Side-chain swaps in a minibinder against an InsJ-like helix-turn-helix domain

The target was the insertion element IS150 protein InsJ-like helix-turn-helix domain-containing protein from Cyanophyceae.

Target sequence: MSGILKIEISESEEQLRKLLKQVHEPLAKERIQVLFWIKTKQAETVNHLATLIGRHRTTGSRWLSQYRSKGLNSLLEIGKSSGRTKAIA

Starting binder sequence: DDEYEEFKRLKRIAKKAFKKEGVQILSMRLRDDGYIEIIFVPISAKDGSEIATFYLPSHFLRRSRRRIVDTLLFWVDVYLN

The two are predicted to dock like this:
Amino acid sequence: MSGILKIEISESEEQLRKLLKQVHEPLAKERIQVLFWIKTKQAETVNHLATLIGRHRTTGSRWLSQYRSKGLNSLLEIGKSSGRTKAIA
Amino acid sequence: DDEYEEFKRLKRIAKKAFKKEGVQILSMRLRDDGYIEIIFVPISAKDGSEIATFYLPSHFLRRSRRRIVDTLLFWVDVYLN
């Protein structure tokens, strides 16, 4: 009924744990947390995932679609300060 | 105002859960962008390299105690293990 999540998460649990510690942007942390929940089988359906993140179910679906089509780095880029511009200083 | 009382509730829940896990809350604040920032450190920490920061969306102010605790313990596990 509530659609079983049939997405494969390429990163290992350990890789995701490391990213969760390193990423500073709140939204990016949420997105990686979603991947972790799926990897560790804590979320198995679309509706269960929506309950865990506490957002509309289309939100989680959009993040997973983005991950599937563009990979993990696309989930990390939001809020990423490219800050450095260079050398100016 | 109701948000302030909800935030105080969240703080009480977090203090109790974190104490049981051997971590100390350094700060909790409600950000203007709709996230609750929580900064904690293991009681055994010897320097600032072990400081952990994570975020809860503001809807957690109204989530059940169980859901709040489960999410807090998720982050404790991430940082301590």

All structures and binding effects described here came from calculation, not from experiment.

1. The first round made Y35L+W75H. The binder's Tyr35, on its second strand, lay against the target's Pro26 and Glu30 and hydrogen-bonded to Glu30 and Arg55. Trp75, on its third helix, rested on the target's Leu20, Lys29 and Gln33. Predicted affinity fell sharply, and no reliable pose emerged. Both swaps shrank an aromatic side chain, but their effects could not be separated.

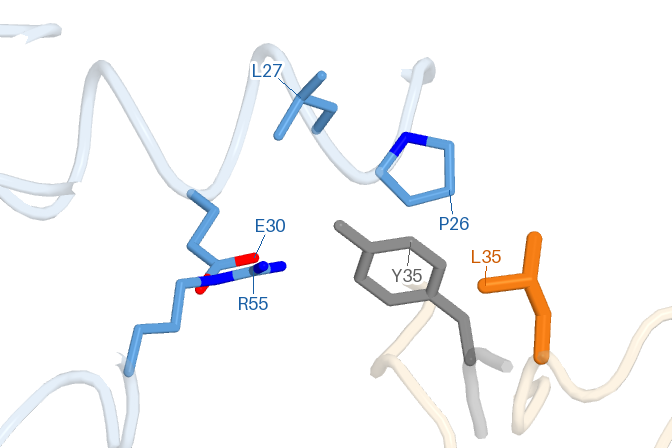
Y35L near the target's Pro26, Glu30 and Arg55, with the old side chain gray, the new one orange and target residues blue. These views use one predicted model apiece and draw its polar contacts as dashes; a bond that most other predictions lack is treated as absent in the text.

2. P57D replaced a third-strand proline that lay against the target's Glu30. The calculation disfavored it. The binder could not be placed with confidence, although repulsion between aspartate and Glu30 was a plausible cause.

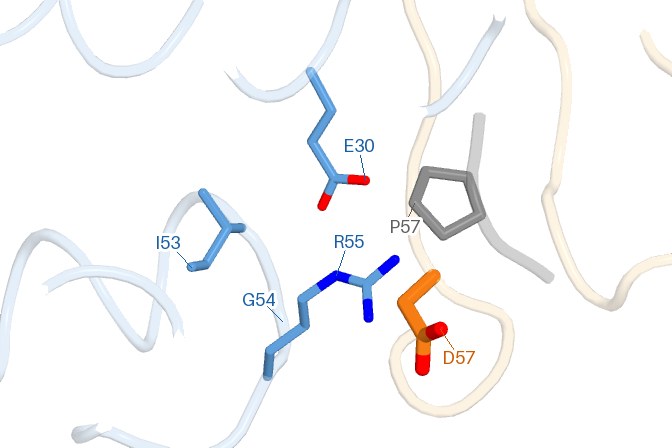
P57D beside the target's Glu30, Ile53, Gly54 and Arg55.

3. R67L altered a third-helix arginine that only grazed the target's Thr51 and Leu52. The predicted effect was positive, and the variant became the current lead. Leu67 merely brushed Leu52. Elsewhere, the binder's Trp75 gained the target's Phe36 and Trp37, Phe74 traded Leu20 and Gln33 for Gln42, and His59 lost a hydrogen bond. The leucine's own contacts did not explain the gain.

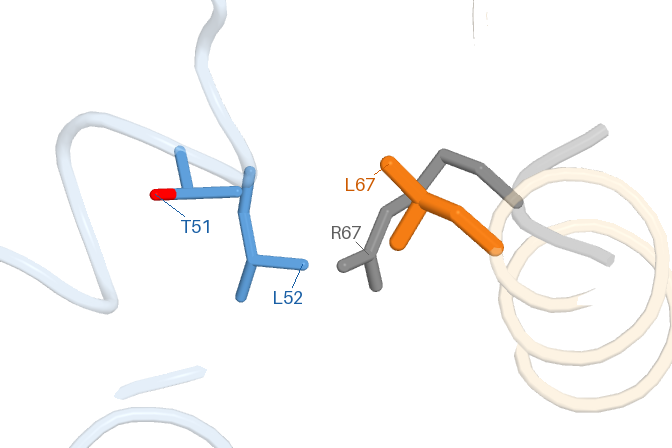
R67L with the target's Thr51 and Leu52.

4. In R31K+F60P, the binder's Arg31 (first strand) had lightly touched the target's Pro26, and Phe60 (second helix) had lightly touched its Leu52. The variant was expected to be a much weaker binder and had no dependable pose. Proline may have disrupted the helix, but neither swap was tested alone.

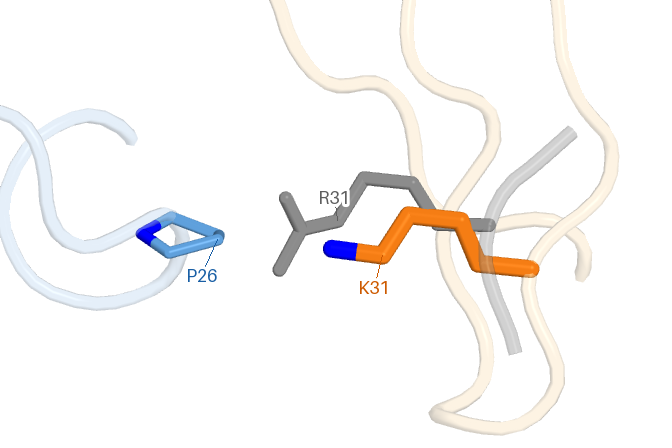
R31K near the target's Pro26.

5. T71Q lengthened a third-helix residue that had no lasting contact with the target. Predicted affinity rose greatly, and the swap joined R67L in the current lead. Gln71 hydrogen-bonded to the target's Gln33 and to the backbone of Leu52. The pose shifted, returning the binder's Phe74 to Leu20 and Gln33 and restoring the His59 bond to the Gly54 backbone. Glutamine's longer reach and its amide, both donor and acceptor, probably let it bridge groups that threonine could not.

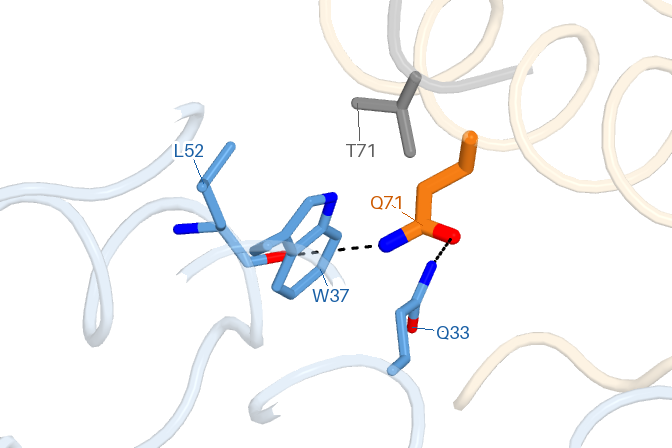
T71Q among the target's Gln33, Trp37 and Leu52.

6. F74H changed the third-helix phenylalanine nestled against the target's Leu20, Gln33, Phe36 and Trp37. The predicted effect was strongly negative. His74 kept most of these neighbors and hydrogen-bonded to Gln33, but no longer reached Leu20. A smaller, polar ring seemed a poor match for this largely hydrophobic patch.

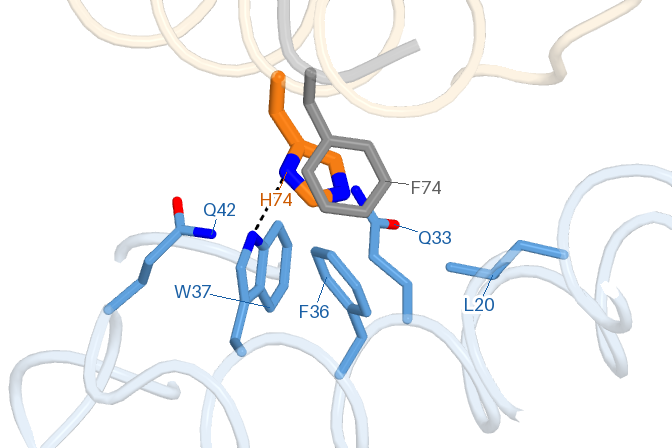
F74H with the target's Leu20, Gln33, Phe36, Trp37 and Gln42.

7. Y55E+Y79F replaced two binder tyrosines. Tyr55, on the third strand, lay against the target's Pro26 and Lys29, while Tyr79, on the third helix, rested on Lys21 and hydrogen-bonded to Lys29. Predicted affinity was essentially unchanged, and neither swap was kept. Glu55 still touched Pro26 and formed a salt bridge with Lys29, while Phe79 retained only the Lys21 contact. The new charge pair may have offset the lost bond, or both changes may have mattered little.

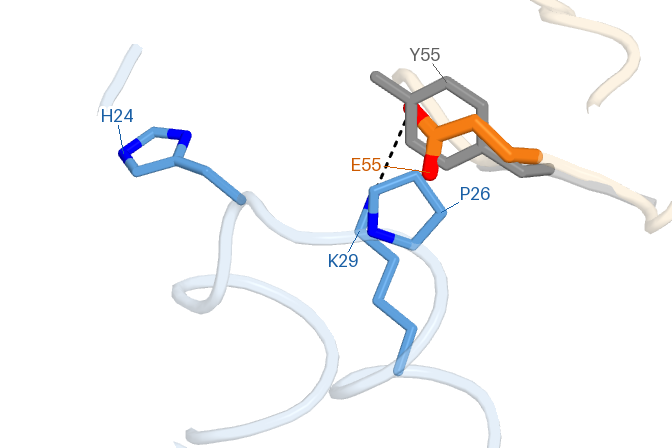
Y55E near the target's His24, Pro26 and Lys29.

8. R63T shortened a loop arginine that hydrogen-bonded to the backbone of the target's Thr51. The calculation was indifferent, and the current lead stood. Thr63 made no steady contact, which suggested that the arginine's bond contributed little.

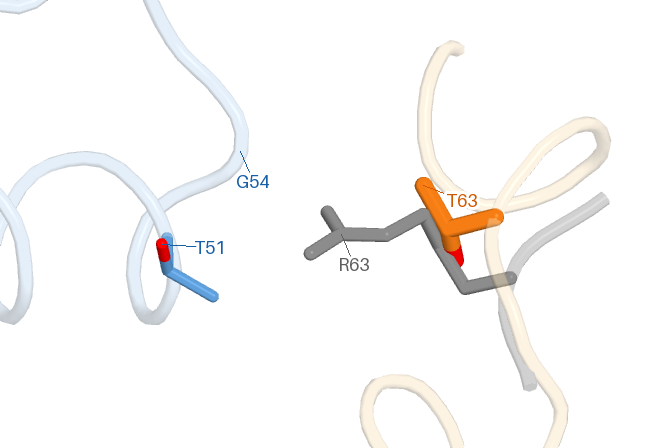
R63T near the target's Thr51 and Gly54.

9. T53V exchanged a hydroxyl for a methyl group on the third strand, where the binder's Thr53 now only skimmed the target's Lys29. The predicted effect was neutral, and the swap was not retained. Val53 skimmed Lys29 in the same way, so the hydroxyl appeared unimportant.

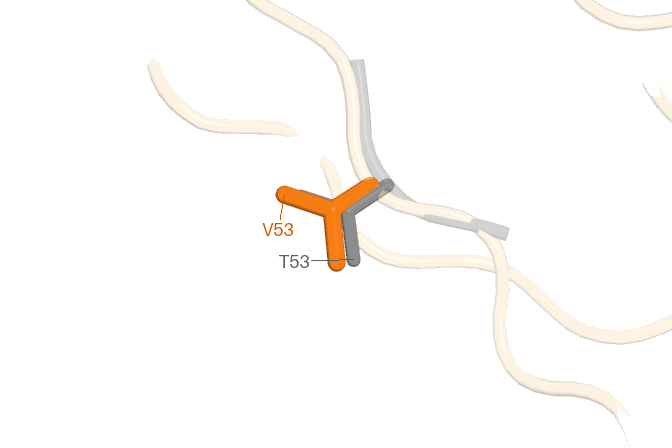
T53V, with no target residue close enough to be drawn.

10. This round combined H59M+F74Y. The binder's His59, on the second helix, touched the target's Gly54 and hydrogen-bonded to its backbone, and Phe74 occupied the patch around Leu20 and Phe36. The pair was heavily disfavored by the calculation. Met59 lay against the target's Arg55 instead. Tyr74 kept Trp37 but moved to Gln42 and hydrogen-bonded to Thr40, and the binder's Gln71 lost its bond to Gln33. This round alone could not apportion the loss between the swaps.

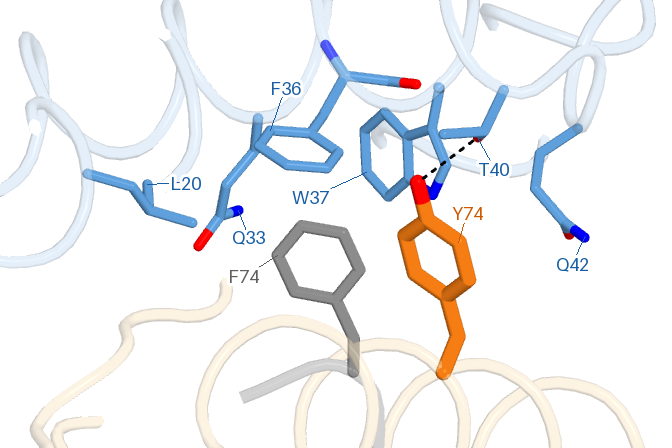
F74Y with the target's Leu20, Gln33, Phe36, Trp37, Thr40 and Gln42.

11. Y35H put a smaller ring in place of the tyrosine that spanned the target's Pro26, Glu30 and Arg55. A far weaker binder was predicted. His35 still touched and hydrogen-bonded to Glu30 but lost Pro26 and Arg55. The pose shifted, and the binder's Gln71 exchanged its Gln33 and Leu52 bonds for one to Trp37. Tyrosine's full length was apparently needed to hold the binder in register.

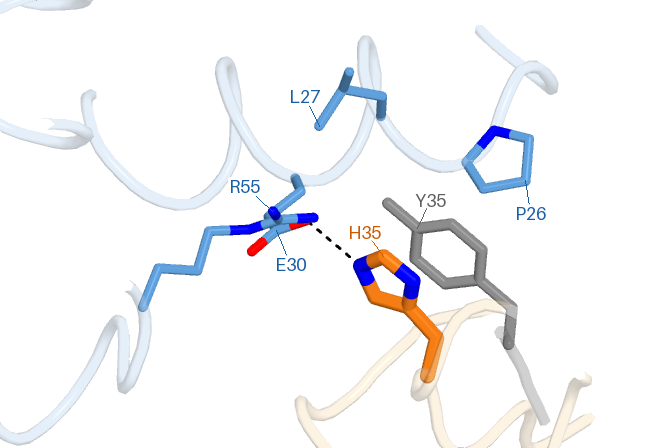
Y35H near the target's Pro26, Leu27, Glu30 and Arg55.

12. V78Y enlarged a third-helix valine that sat against the target's Leu20 and Lys21. Predicted affinity dropped steeply. With no trustworthy pose the cause was uncertain, but the ring was probably too bulky for the space against the target's helix.

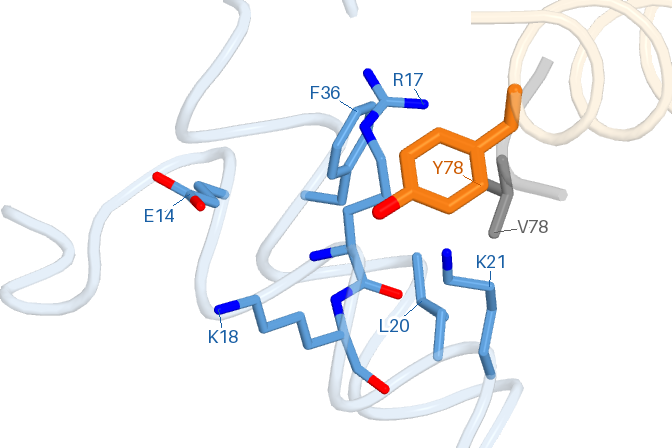
V78Y, laid onto the earlier design's pose, with the target's Glu14, Arg17, Lys18, Leu20, Lys21 and Phe36.

13. Y35E placed a carboxylate where the binder's tyrosine covered the target's Pro26 and bonded to Glu30 and Arg55. The effect was predicted to be strongly negative. Glu35 formed a salt bridge with Arg55 but sat close to the like-charged Glu30 and lost Pro26, and the pose shifted. Unlike glutamate, tyrosine's neutral hydroxyl could presumably serve both charged neighbors while its ring covered the proline.

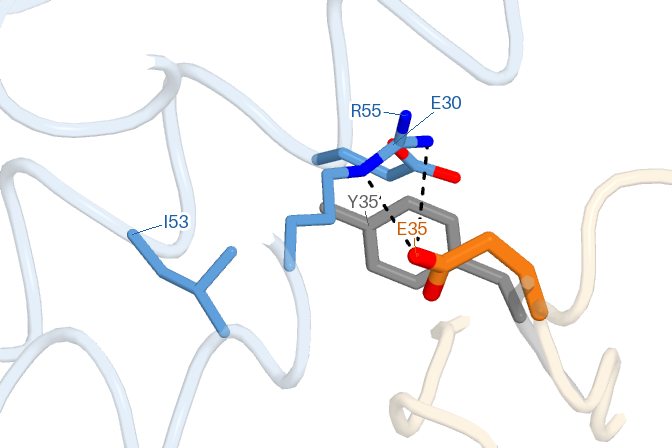
Y35E, with the old binder laid onto the new pose, near the target's Glu30, Ile53 and Arg55.

14. F74Y, now alone, added a hydroxyl to the ring lying on the target's Leu20, Gln33, Phe36 and Trp37. The calculation disfavored it by a wide margin. Tyr74 hydrogen-bonded to Thr40 and the Phe36 backbone but left Leu20 and Gln33. In the shifted pose, the binder's Gln71 lost its bonds to Gln33 and Leu52. Satisfying the hydroxyl seemed to pull the ring out of its seat, and this swap could by itself have accounted for round 10.

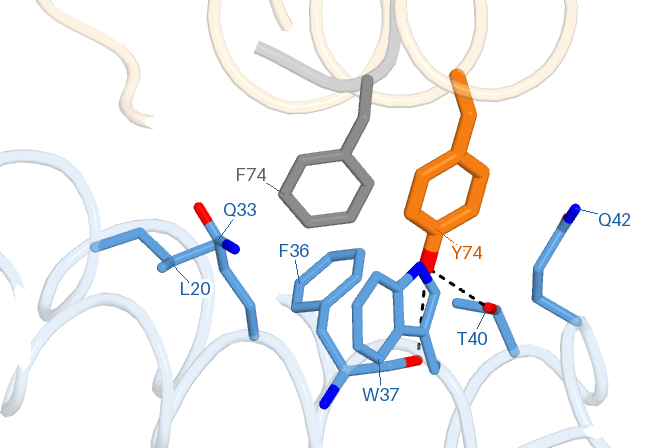
F74Y among the target's Leu20, Gln33, Phe36, Trp37, Thr40 and Gln42.

15. P57R+F74Y replaced the proline beside the target's Glu30 together with the phenylalanine in the Leu20 patch. Predicted affinity fell a long way. Arg57 touched Glu30 and hydrogen-bonded to the Gly54 backbone, but approached the target's like-charged Arg55. Tyr74 again lacked Leu20, and the binder's Gln71 again lost its bonds. Since F74Y was damaging alone, the arginine's effect remained unknown.

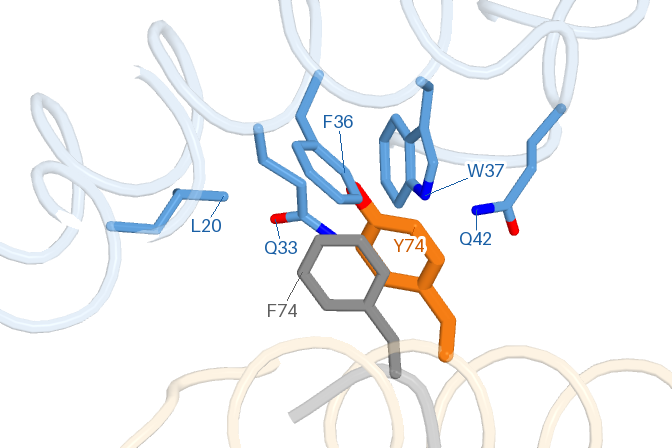
F74Y beside the target's Leu20, Gln33, Phe36, Trp37 and Gln42.

16. L67R+V78I restored the original arginine in place of Leu67, which by now had no steady target contact, and slightly enlarged the valine on the target's Leu20 and Lys21. The variant was expected to be a stronger binder and became the current lead. Arg67 lay against the target's Thr51, while Ile78 kept the valine's partners and added Arg17 and Phe36. Isoleucine may have filled a space too small for tyrosine, though neither swap could be credited alone.

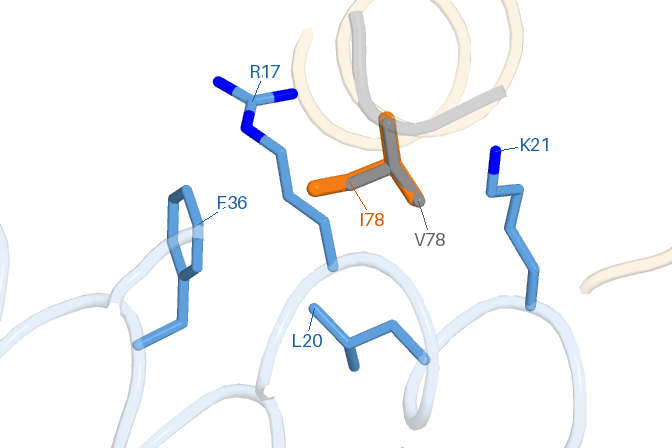
V78I with the target's Arg17, Leu20, Lys21 and Phe36.

17. R63W put a large ring in the loop, replacing the arginine bonded to the target's Thr51 backbone. The predicted effect was large and negative. Trp63 settled on the target's Leu52, while the binder's Phe60 lost Ile53 and Ile78 lost Lys21. Because threonine had been tolerated here, bulk was a likelier cause than the missing bond.

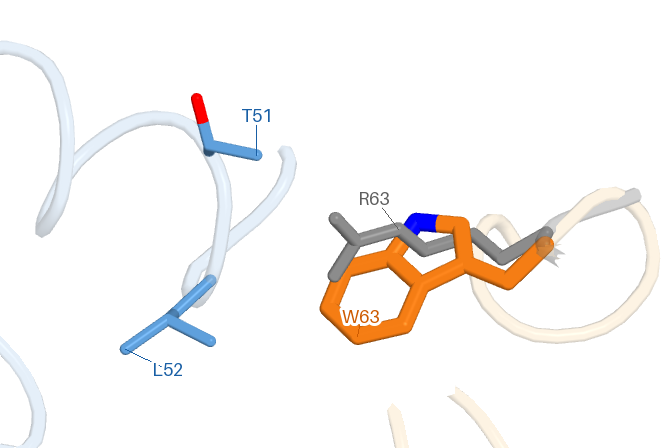
R63W, with the old binder laid onto the new pose, near the target's Thr51 and Leu52.

The best design came from round 16 and differed from the start by T71Q+V78I, since R67L had been reversed. Its interface was modelled with confidence, and it was predicted to be a much stronger binder than the starting design.

Final binder sequence: DDEYEEFKRLKRIAKKAFKKEGVQILSMRLRDDGYIEIIFVPISAKDGSEIATFYLPSHFLRRSRRRIVDQLLFWVDIYLN

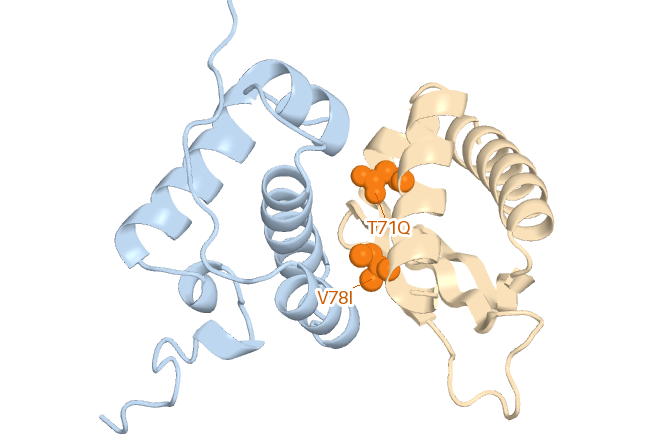
The whole final complex, with the target pale blue, the binder pale orange and side chains that differ from the start as orange spheres.

Against this target, the predictions favored a binder whose third helix offered phenylalanine at 74 to the target's Leu20, Phe36 and Trp37, glutamine at 71 to bridge Gln33 and the Leu52 backbone, and a modest branched side chain such as isoleucine at 78. They also favored tyrosine at binder position 35, spanning the target's Pro26, Glu30 and Arg55. The binder's Trp75, His59 and Asp77, the last paired with the target's Arg17, contributed contacts but were never tested singly. Binder positions 53 and 63, and 55 and 79 as a pair, tolerated the swaps made in rounds 7 to 9. The calculations argued against polar rings at 74, shorter side chains at 35, acidic residues at 35 or 57 beside the target's Glu30, and bulky aromatics at 63 or 78. New hydrogen bonds were favored when they added to the existing packing, but not when they displaced it.